# Antibody replacements against Thermoplasma acidophilum DNA topoisomerase 1

The surface in question on DNA topoisomerase 1 (topA) from Thermoplasma acidophilum consists mainly of a helix, the strands beside it and their connecting loops. It mixes charged side chains with aromatic and aliphatic ones. The binder is an antibody Fv.

Target sequence, possibly a single domain of the protein: FRIIIAEKADAGRRIAYFLSGGQVKSHRAKGTSYLEFEYNGSKTYLIPLSGHIVEADFESGYSDWNKIDLSDLIDARIVKNIKNKVAYQTLQAFRGKVEEIVIATDYDREGELIGVEALDIIKEGKEEIRRAKFSAL

Starting binder: VH: EVQLVQSGAEVKKPGATVKISCKVSGYTFTDYWIHWVQQAPGKGLEWMGRVDPYDGETYYNQKFKDKATITADKSTDTAYMELSSLRSEDTAVYFCAREPWLRGYFDYWGQGTLVTVSS VL: DIQMTQSPSSVSASVGDRVTITCKASQDIRSYVAWYQQKPGKAPKLLIYAASSLQSGVPSRFSGSGSGTDFTLTISSLQPEDFATYYCQQSDSYTFGGGTKVEIK

Binder residues carry H: for the heavy chain or L: for the light chain, and target residues have no prefix. Numbering is sequential along each chain and follows no antibody scheme. Each mutant is built on the best design so far, called the parent. Structures and outcomes alike are computed, with effects judged by comparing predicted interfaces, and nothing is measured.

## 1. H:p.Asp52Glu and L:p.Arg30Trp

The replacements lengthen an acid in CDR-H2 and exchange a charge for an aromatic ring in CDR-L1. The starting design has no reliable placement on the target, so the old residues have no assignable contacts.

The mutant complex is likely no better than the parent's, and the starting design stays. The binder still finds no settled position.

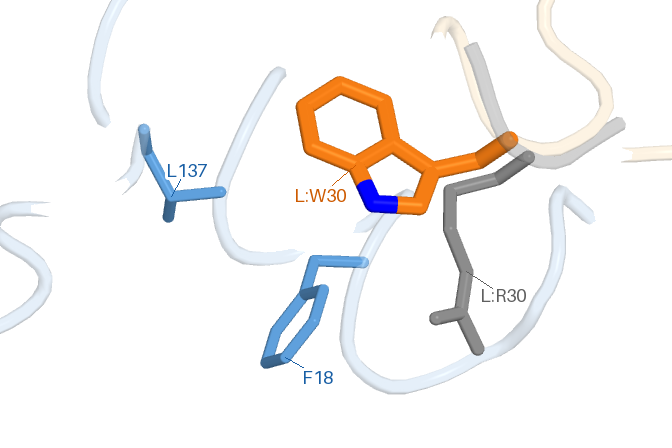
L:p.Arg30Trp is shown with the old side chain in gray, the new one in orange, and target Phe18 and Leu137 in blue. These views use one predicted model apiece and draw its polar contacts as dashes; only those that persist from model to model count as bonds in the text.

## 2. H:p.Trp33Tyr, H:p.Asn61Ala and H:p.Lys65Gln

A smaller aromatic enters CDR-H1 alongside two framework replacements. Again, the old contacts cannot be assigned.

Taken together, these replacements appear to favor predicted binding greatly, and the mutant becomes the parent. The binder now has a defined position, in which H:Tyr33 grazes Ala9 and neither framework residue keeps hold of the target. Proximity makes H:33 the plausible cause, but this mutant does not isolate it, and so faint a contact explains little.

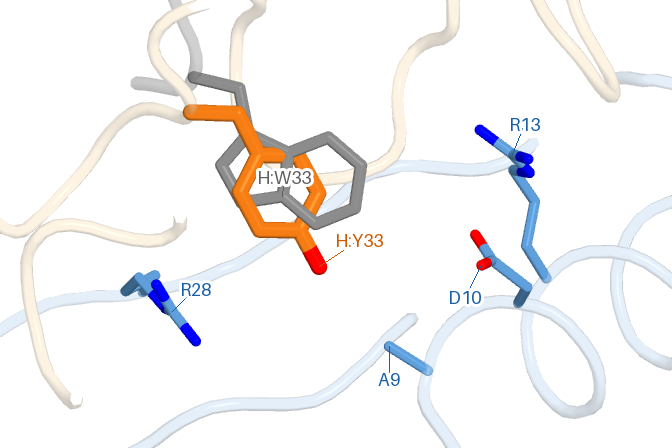
H:p.Trp33Tyr is shown with target Ala9, Asp10, Arg13 and Arg28.

## 3. H:p.Thr30Glu, H:p.Arg50Asn, H:p.Trp101Asp and H:p.Leu102Ile

In the parent, H:Thr30 of CDR-H1 brushes Arg28, and H:Arg50 of CDR-H2 forms a salt bridge with Asp10 while lying near the like-charged Arg13. In CDR-H3, H:Trp101 rests against Arg28, Ser33, Tyr34, Leu35 and Pro48 and makes a backbone hydrogen bond to Ser26. H:Leu102 lies against Ala9, Arg13 and Leu35.

Carrying these replacements, the binder is predicted to interact far more weakly than the parent, which is kept. No dependable placement survives. A small, charged aspartate probably cannot fill the space of the broad indole, and asparagine cannot form the salt bridge, though the separate effects are unresolved.

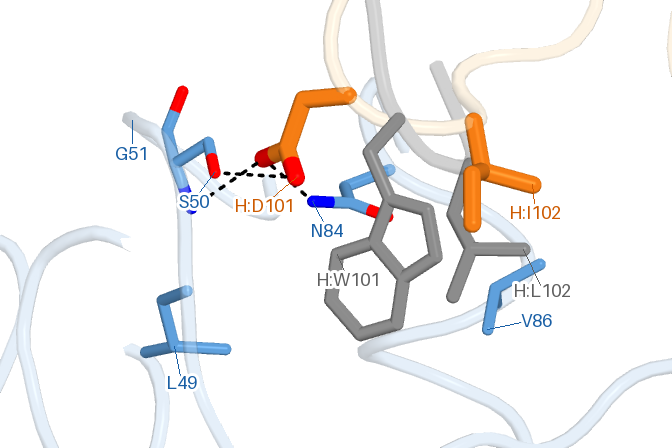
H:p.Trp101Asp and H:p.Leu102Ile are shown with target Leu49, Ser50, Gly51, Asn84 and Val86, the old binder overlaid on the new pose.

## 4. H:p.Asp31Gln, H:p.Trp101Tyr and L:p.Tyr32His

H:Asp31 of CDR-H1 touches Arg28, H:Trp101 covers the strands, and L:Tyr32 of CDR-L1 leans on Tyr17.

The mutant complex is likely far looser than the parent's, so the replacements are dropped. The binder again loses its defined position. Tyrosine may be too small to stand in for H:Trp101, but the smaller, more polar histidine at L:32 or the change at H:31 could also be responsible.

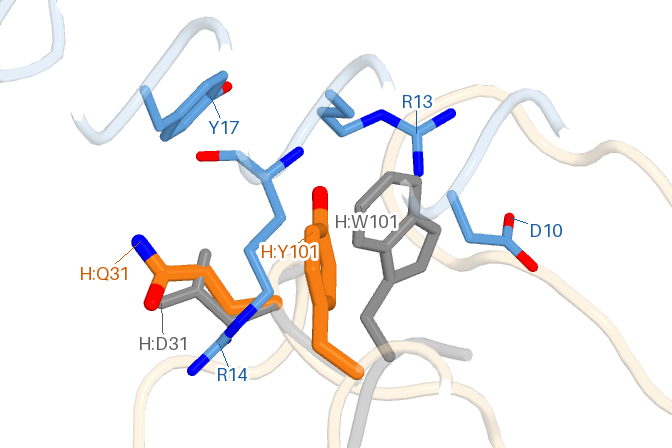
H:p.Trp101Tyr and H:p.Asp31Gln are shown with target Asp10, Arg13, Arg14 and Tyr17, the old binder overlaid on the new pose.

## 5. H:p.Tyr59Arg, H:p.Ala61Asn, H:p.Gln65Lys and L:p.Arg30Tyr

H:Tyr59 of CDR-H2 has no lasting target contact, nor do the two framework positions, which revert to their starting residues. L:Arg30 only skims Tyr17, Phe18 and Gly21.

As a set, the replacements appear to favor binding in the model, and this mutant becomes the parent. H:Arg59 forms a salt bridge with Asp10, despite the nearby positive charges of Arg13 and Arg14. L:Tyr30 settles against Tyr17, Gly21 and Gly22, and H:Trp101 adds packing with Ser26. Both the new charge pair and the ring may help, since glycines leave backbone exposed for a flat side chain to cover. The framework replacements of mutant 2 seem dispensable here.

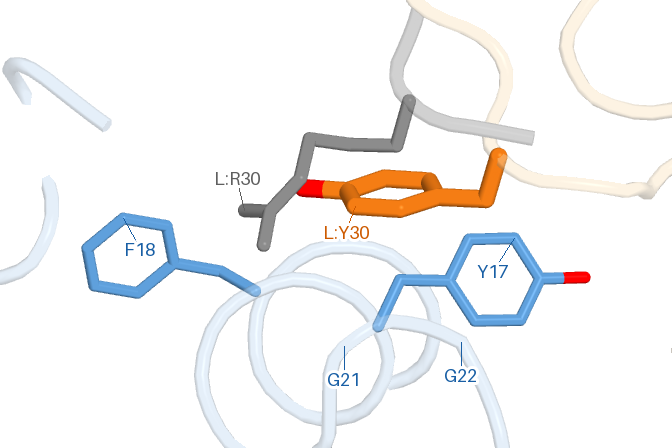
L:p.Arg30Tyr is shown with target Tyr17, Phe18, Gly21 and Gly22.

## 6. H:p.Tyr108Val

H:Tyr108 sits at the end of CDR-H3, without a persistent target contact.

Taken on its own, the replacement appears neutral for predicted binding, and the parent stays. Valine is also out of contact, which probably explains the tolerance. Elsewhere, Arg13 trades its salt bridge with L:Asp92 for one with H:Glu99.

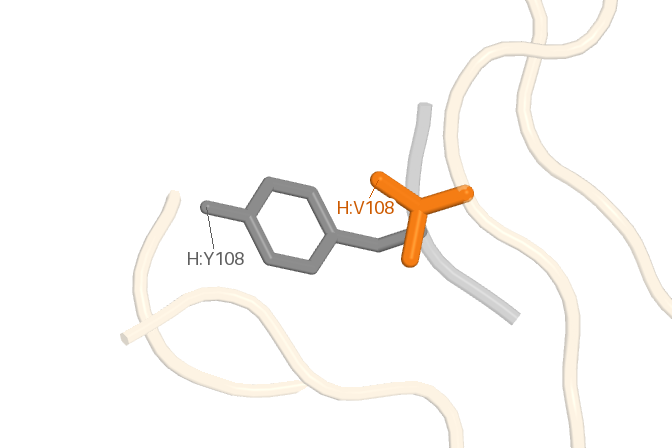
H:p.Tyr108Val is shown, with no target residue near enough to draw.

## 7. H:p.Tyr33Trp, H:p.Asp55Ser and L:p.Ser31Asn

H:Tyr33 lightly touches Ala9. Neither H:Asp55 in CDR-H2 nor L:Ser31 in CDR-L1 engages the target steadily.

With these replacements, the binder's modelled interaction is weaker than that of the parent, which is retained. H:Trp33 presses more fully on Ala9, L:Asn31 grazes Gly22 and Gln23, and H:Ser55 stays free. Arg13 gains bonds with H:Glu99 and L:Tyr94, and H:Arg103 meets Ser26, but H:Trp101 loses its packing with Ser26 and Leu35. The bulkier ring at H:33 may disturb the seating of CDR-H3, at a cost the new contacts do not repay.

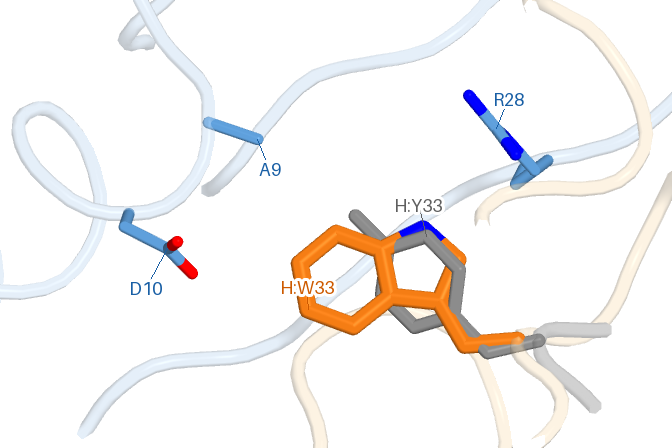
H:p.Tyr33Trp is shown with target Ala9, Asp10 and Arg28.

## 8. L:p.Ser31Asn, L:p.Asp92Tyr and L:p.Ser93Asp

L:Asp92 in CDR-L3 forms salt bridges with Arg13 and Arg14, plus a backbone hydrogen bond to Arg13. Neither serine has a regular target partner.

The mutant complex is likely about as tight as the parent's, and nothing is carried forward. L:Tyr92 lies against Arg14 and Tyr17, while L:Asp93 takes over the bridge to Arg14 and H:Glu99 pairs with Arg13. L:Asn31 hydrogen-bonds to the backbone of Gly22, and L:Tyr30 exchanges Gly22 for Phe18. Other acids apparently compensate for the one removed.

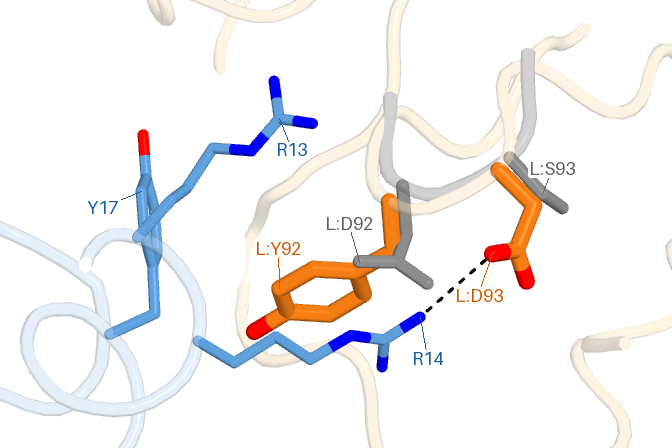
L:p.Asp92Tyr and L:p.Ser93Asp are shown with target Arg13, Arg14 and Tyr17.

## 9. H:p.Asp55Ser, L:p.Gln27Glu and L:p.Asp92Glu

H:Asp55 and the CDR-L1 residue L:Gln27 make no sustained contact, whereas L:Asp92 bridges Arg13 and Arg14.

Together, the replacements appear to favor predicted binding, making this mutant the parent. L:Glu92 keeps the aspartate's bonds and also packs against Arg14, while H:Ser55 and L:Glu27 remain unengaged. Elsewhere, H:Glu99 pairs with Arg13, H:Asp31 hydrogen-bonds to the Lys30 backbone, and H:Tyr54 reaches Gly31. H:Arg59 is no longer close to Arg14. The longer acid may fit the arginines more comfortably, but the gain cannot be assigned to any one replacement.

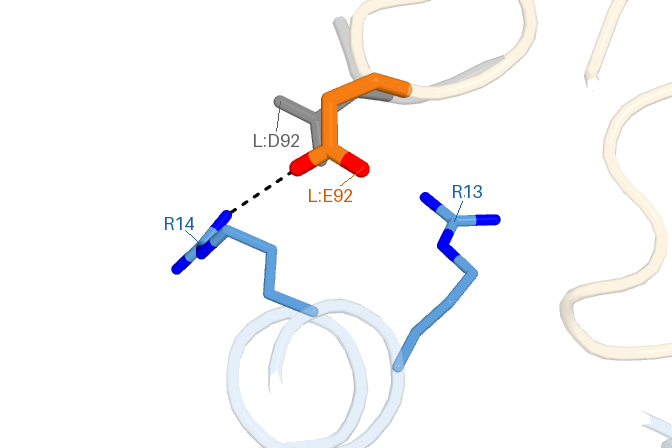
L:p.Asp92Glu is shown with target Arg13 and Arg14.

## 10. L:p.Glu27Gln, L:p.Ser31Asn and L:p.Glu92Asp

Two reversions accompany the asparagine. Of the old residues, only L:Glu92 holds the target, through Arg13 and Arg14.

Carrying these replacements, the binder is expected to roughly match the parent, which stays. L:Asp92 retains both salt bridges, L:Asn31 bonds to the Gly22 backbone, and Arg13 loses bonds with H:Glu99, H:Leu102 and L:Ser91. Either acid seems workable at L:92, which weakens side-chain length as the explanation for mutant 9.

This mutant also differs from the poorer mutant 7 only at H:33, so that comparison isolates a predicted preference for tyrosine over tryptophan.

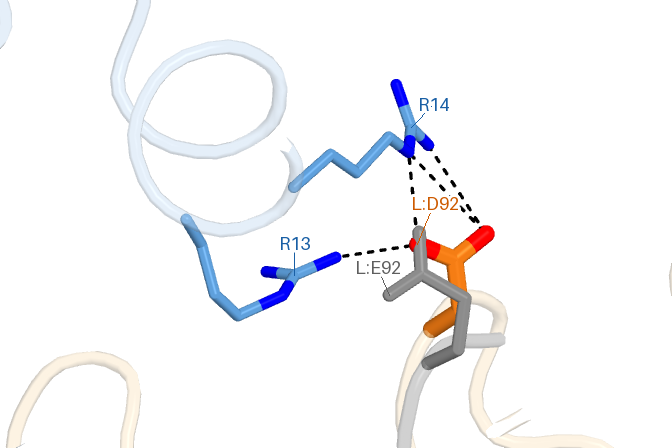
L:p.Glu92Asp is shown with target Arg13 and Arg14.

## 11. L:p.Ser91Asn

L:Ser91 in CDR-L3 makes a backbone hydrogen bond to Arg13.

The complex bearing this replacement is likely looser than the parent's, so serine stays. L:Asn91 hardly reaches Arg13, and H:Tyr54 leaves Gly31. H:Leu102 loses its own bond to Arg13, although it gains Leu35. A backbone bond can depend on the side chain's fit, and the larger asparagine plausibly shifts the loop away from the arginine.

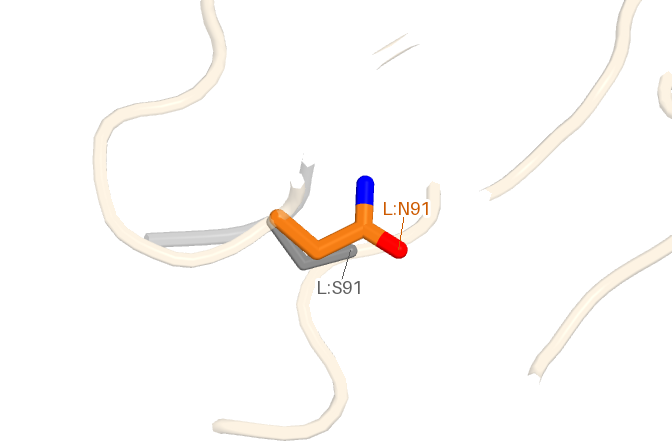
L:p.Ser91Asn is shown, with no target residue within drawing range.

## 12. H:p.Tyr108Ser, L:p.Glu27Gln and L:p.Ser31Asn

None of the three old residues touches the target consistently.

As a group, the replacements appear neutral for modelled binding, and the parent is unchanged. L:Asn31 brushes Tyr17 and Gly22, and the other two remain out of contact. Arg13 loses its bonds with H:Glu99 and H:Leu102 but also its unfavorable closeness to H:Arg50. The replaced positions are probably too peripheral to matter much.

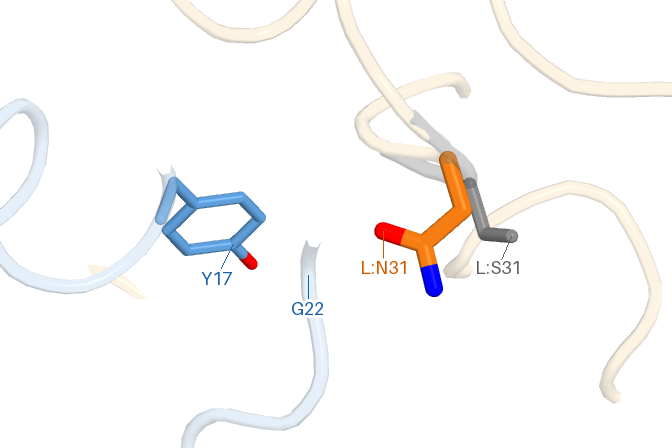
L:p.Ser31Asn is shown with target Tyr17 and Gly22.

## 13. L:p.Ser31Asn

L:Ser31, which lacks a stable target partner, is now replaced alone.

Carrying asparagine, the binder forms a predicted interaction about equal to the parent's, and the replacement is not kept. L:Asn31 hydrogen-bonds to the Gly22 backbone, while Arg13 loses its bond with H:Leu102 and its proximity to H:Arg50. A hydrogen bond at the rim may gain little because it merely replaces one with water.

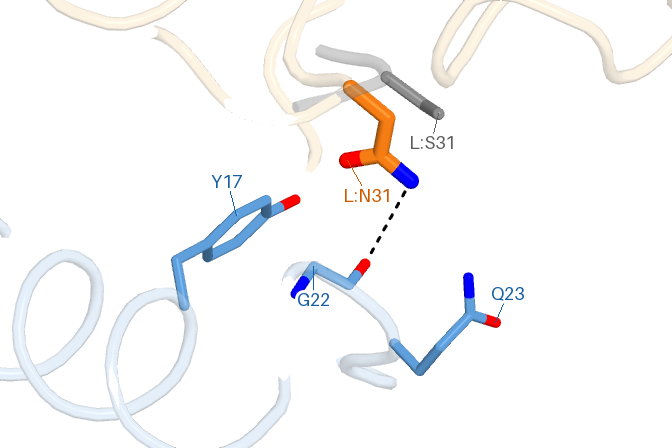
L:p.Ser31Asn is shown with target Tyr17, Gly22 and Gln23.

## 14. H:p.Asp52Thr, L:p.Tyr32Val and L:p.Glu92Trp

H:Asp52 forms a salt bridge with Arg28, L:Tyr32 rests on Tyr17, and L:Glu92 pairs with Arg13 and Arg14.

The mutant complex is likely far looser than the parent's, and the parent stands. The binder can no longer be placed reliably. Two acids facing arginines disappear along with an aromatic contact, and unlike in mutant 8, no substitute acid is supplied. Any or all of these losses could account for the result.

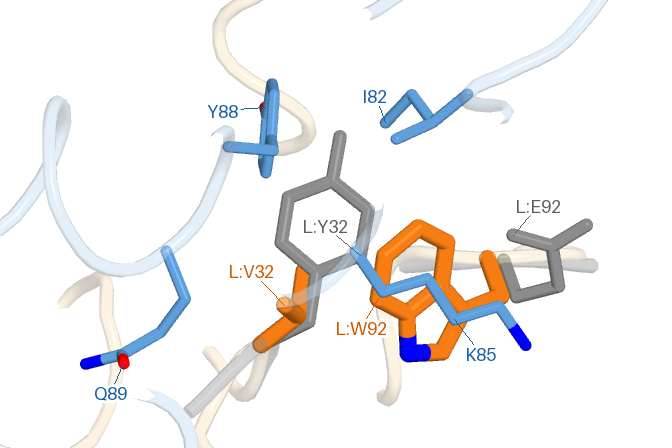
L:p.Tyr32Val and L:p.Glu92Trp are shown with target Ile82, Lys85, Tyr88 and Gln89, the old binder overlaid on the new pose.

## The resulting design

Mutant 9 is the best overall. Its predicted binding is far better than that of the start, with moderate confidence in the interface. It carries H:p.Trp33Tyr, H:p.Asp55Ser, H:p.Tyr59Arg, L:p.Gln27Glu, L:p.Arg30Tyr and L:p.Asp92Glu.

Final binder: VH: EVQLVQSGAEVKKPGATVKISCKVSGYTFTDYYIHWVQQAPGKGLEWMGRVDPYSGETRYNQKFKDKATITADKSTDTAYMELSSLRSEDTAVYFCAREPWLRGYFDYWGQGTLVTVSS VL: DIQMTQSPSSVSASVGDRVTITCKASEDIYSYVAWYQQKPGKAPKLLIYAASSLQSGVPSRFSGSGSGTDFTLTISSLQPEDFATYYCQQSESYTFGGGTKVEIK

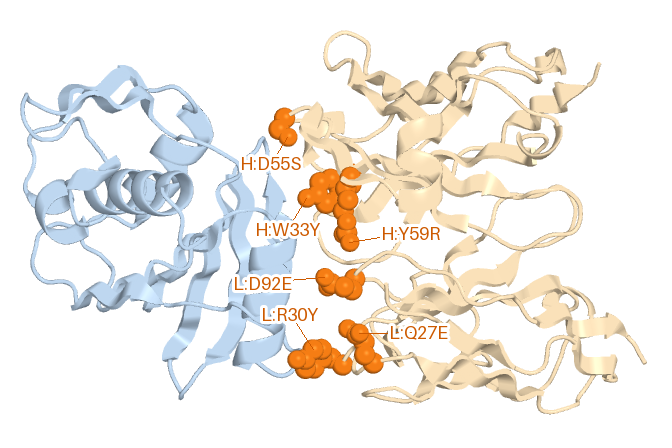
The whole final complex is shown with the target in pale blue, the binder in pale orange and the side chains that differ from the start as orange spheres.

## What this target wants from a binder

The predictions favor charges matched locally. Acids at L:92 and H:99 meet Arg13, the former also reaching Arg14, while H:Asp52 meets Arg28. Arginines at H:50 and H:59 pair with Asp10. Aspartate or glutamate serves at L:92, and tyrosine is tolerated there in a mutant with an acid at L:93.

They also favor tryptophan at H:101 across the strands, leucine at H:102 against Ala9 and Arg13, and tyrosines at L:30 and L:32 around Tyr17. These packing and charge preferences rest on modelled contacts and combined replacements. The cleanest comparisons concern size, favoring tyrosine over tryptophan at H:33 and serine over asparagine at L:91.

The predictions argue against those larger residues, and against combinations that shrink H:Trp101 or strip away the acids and rings facing the target. The replacements tried at H:108, L:27 and L:31 show little sign of affecting predicted binding.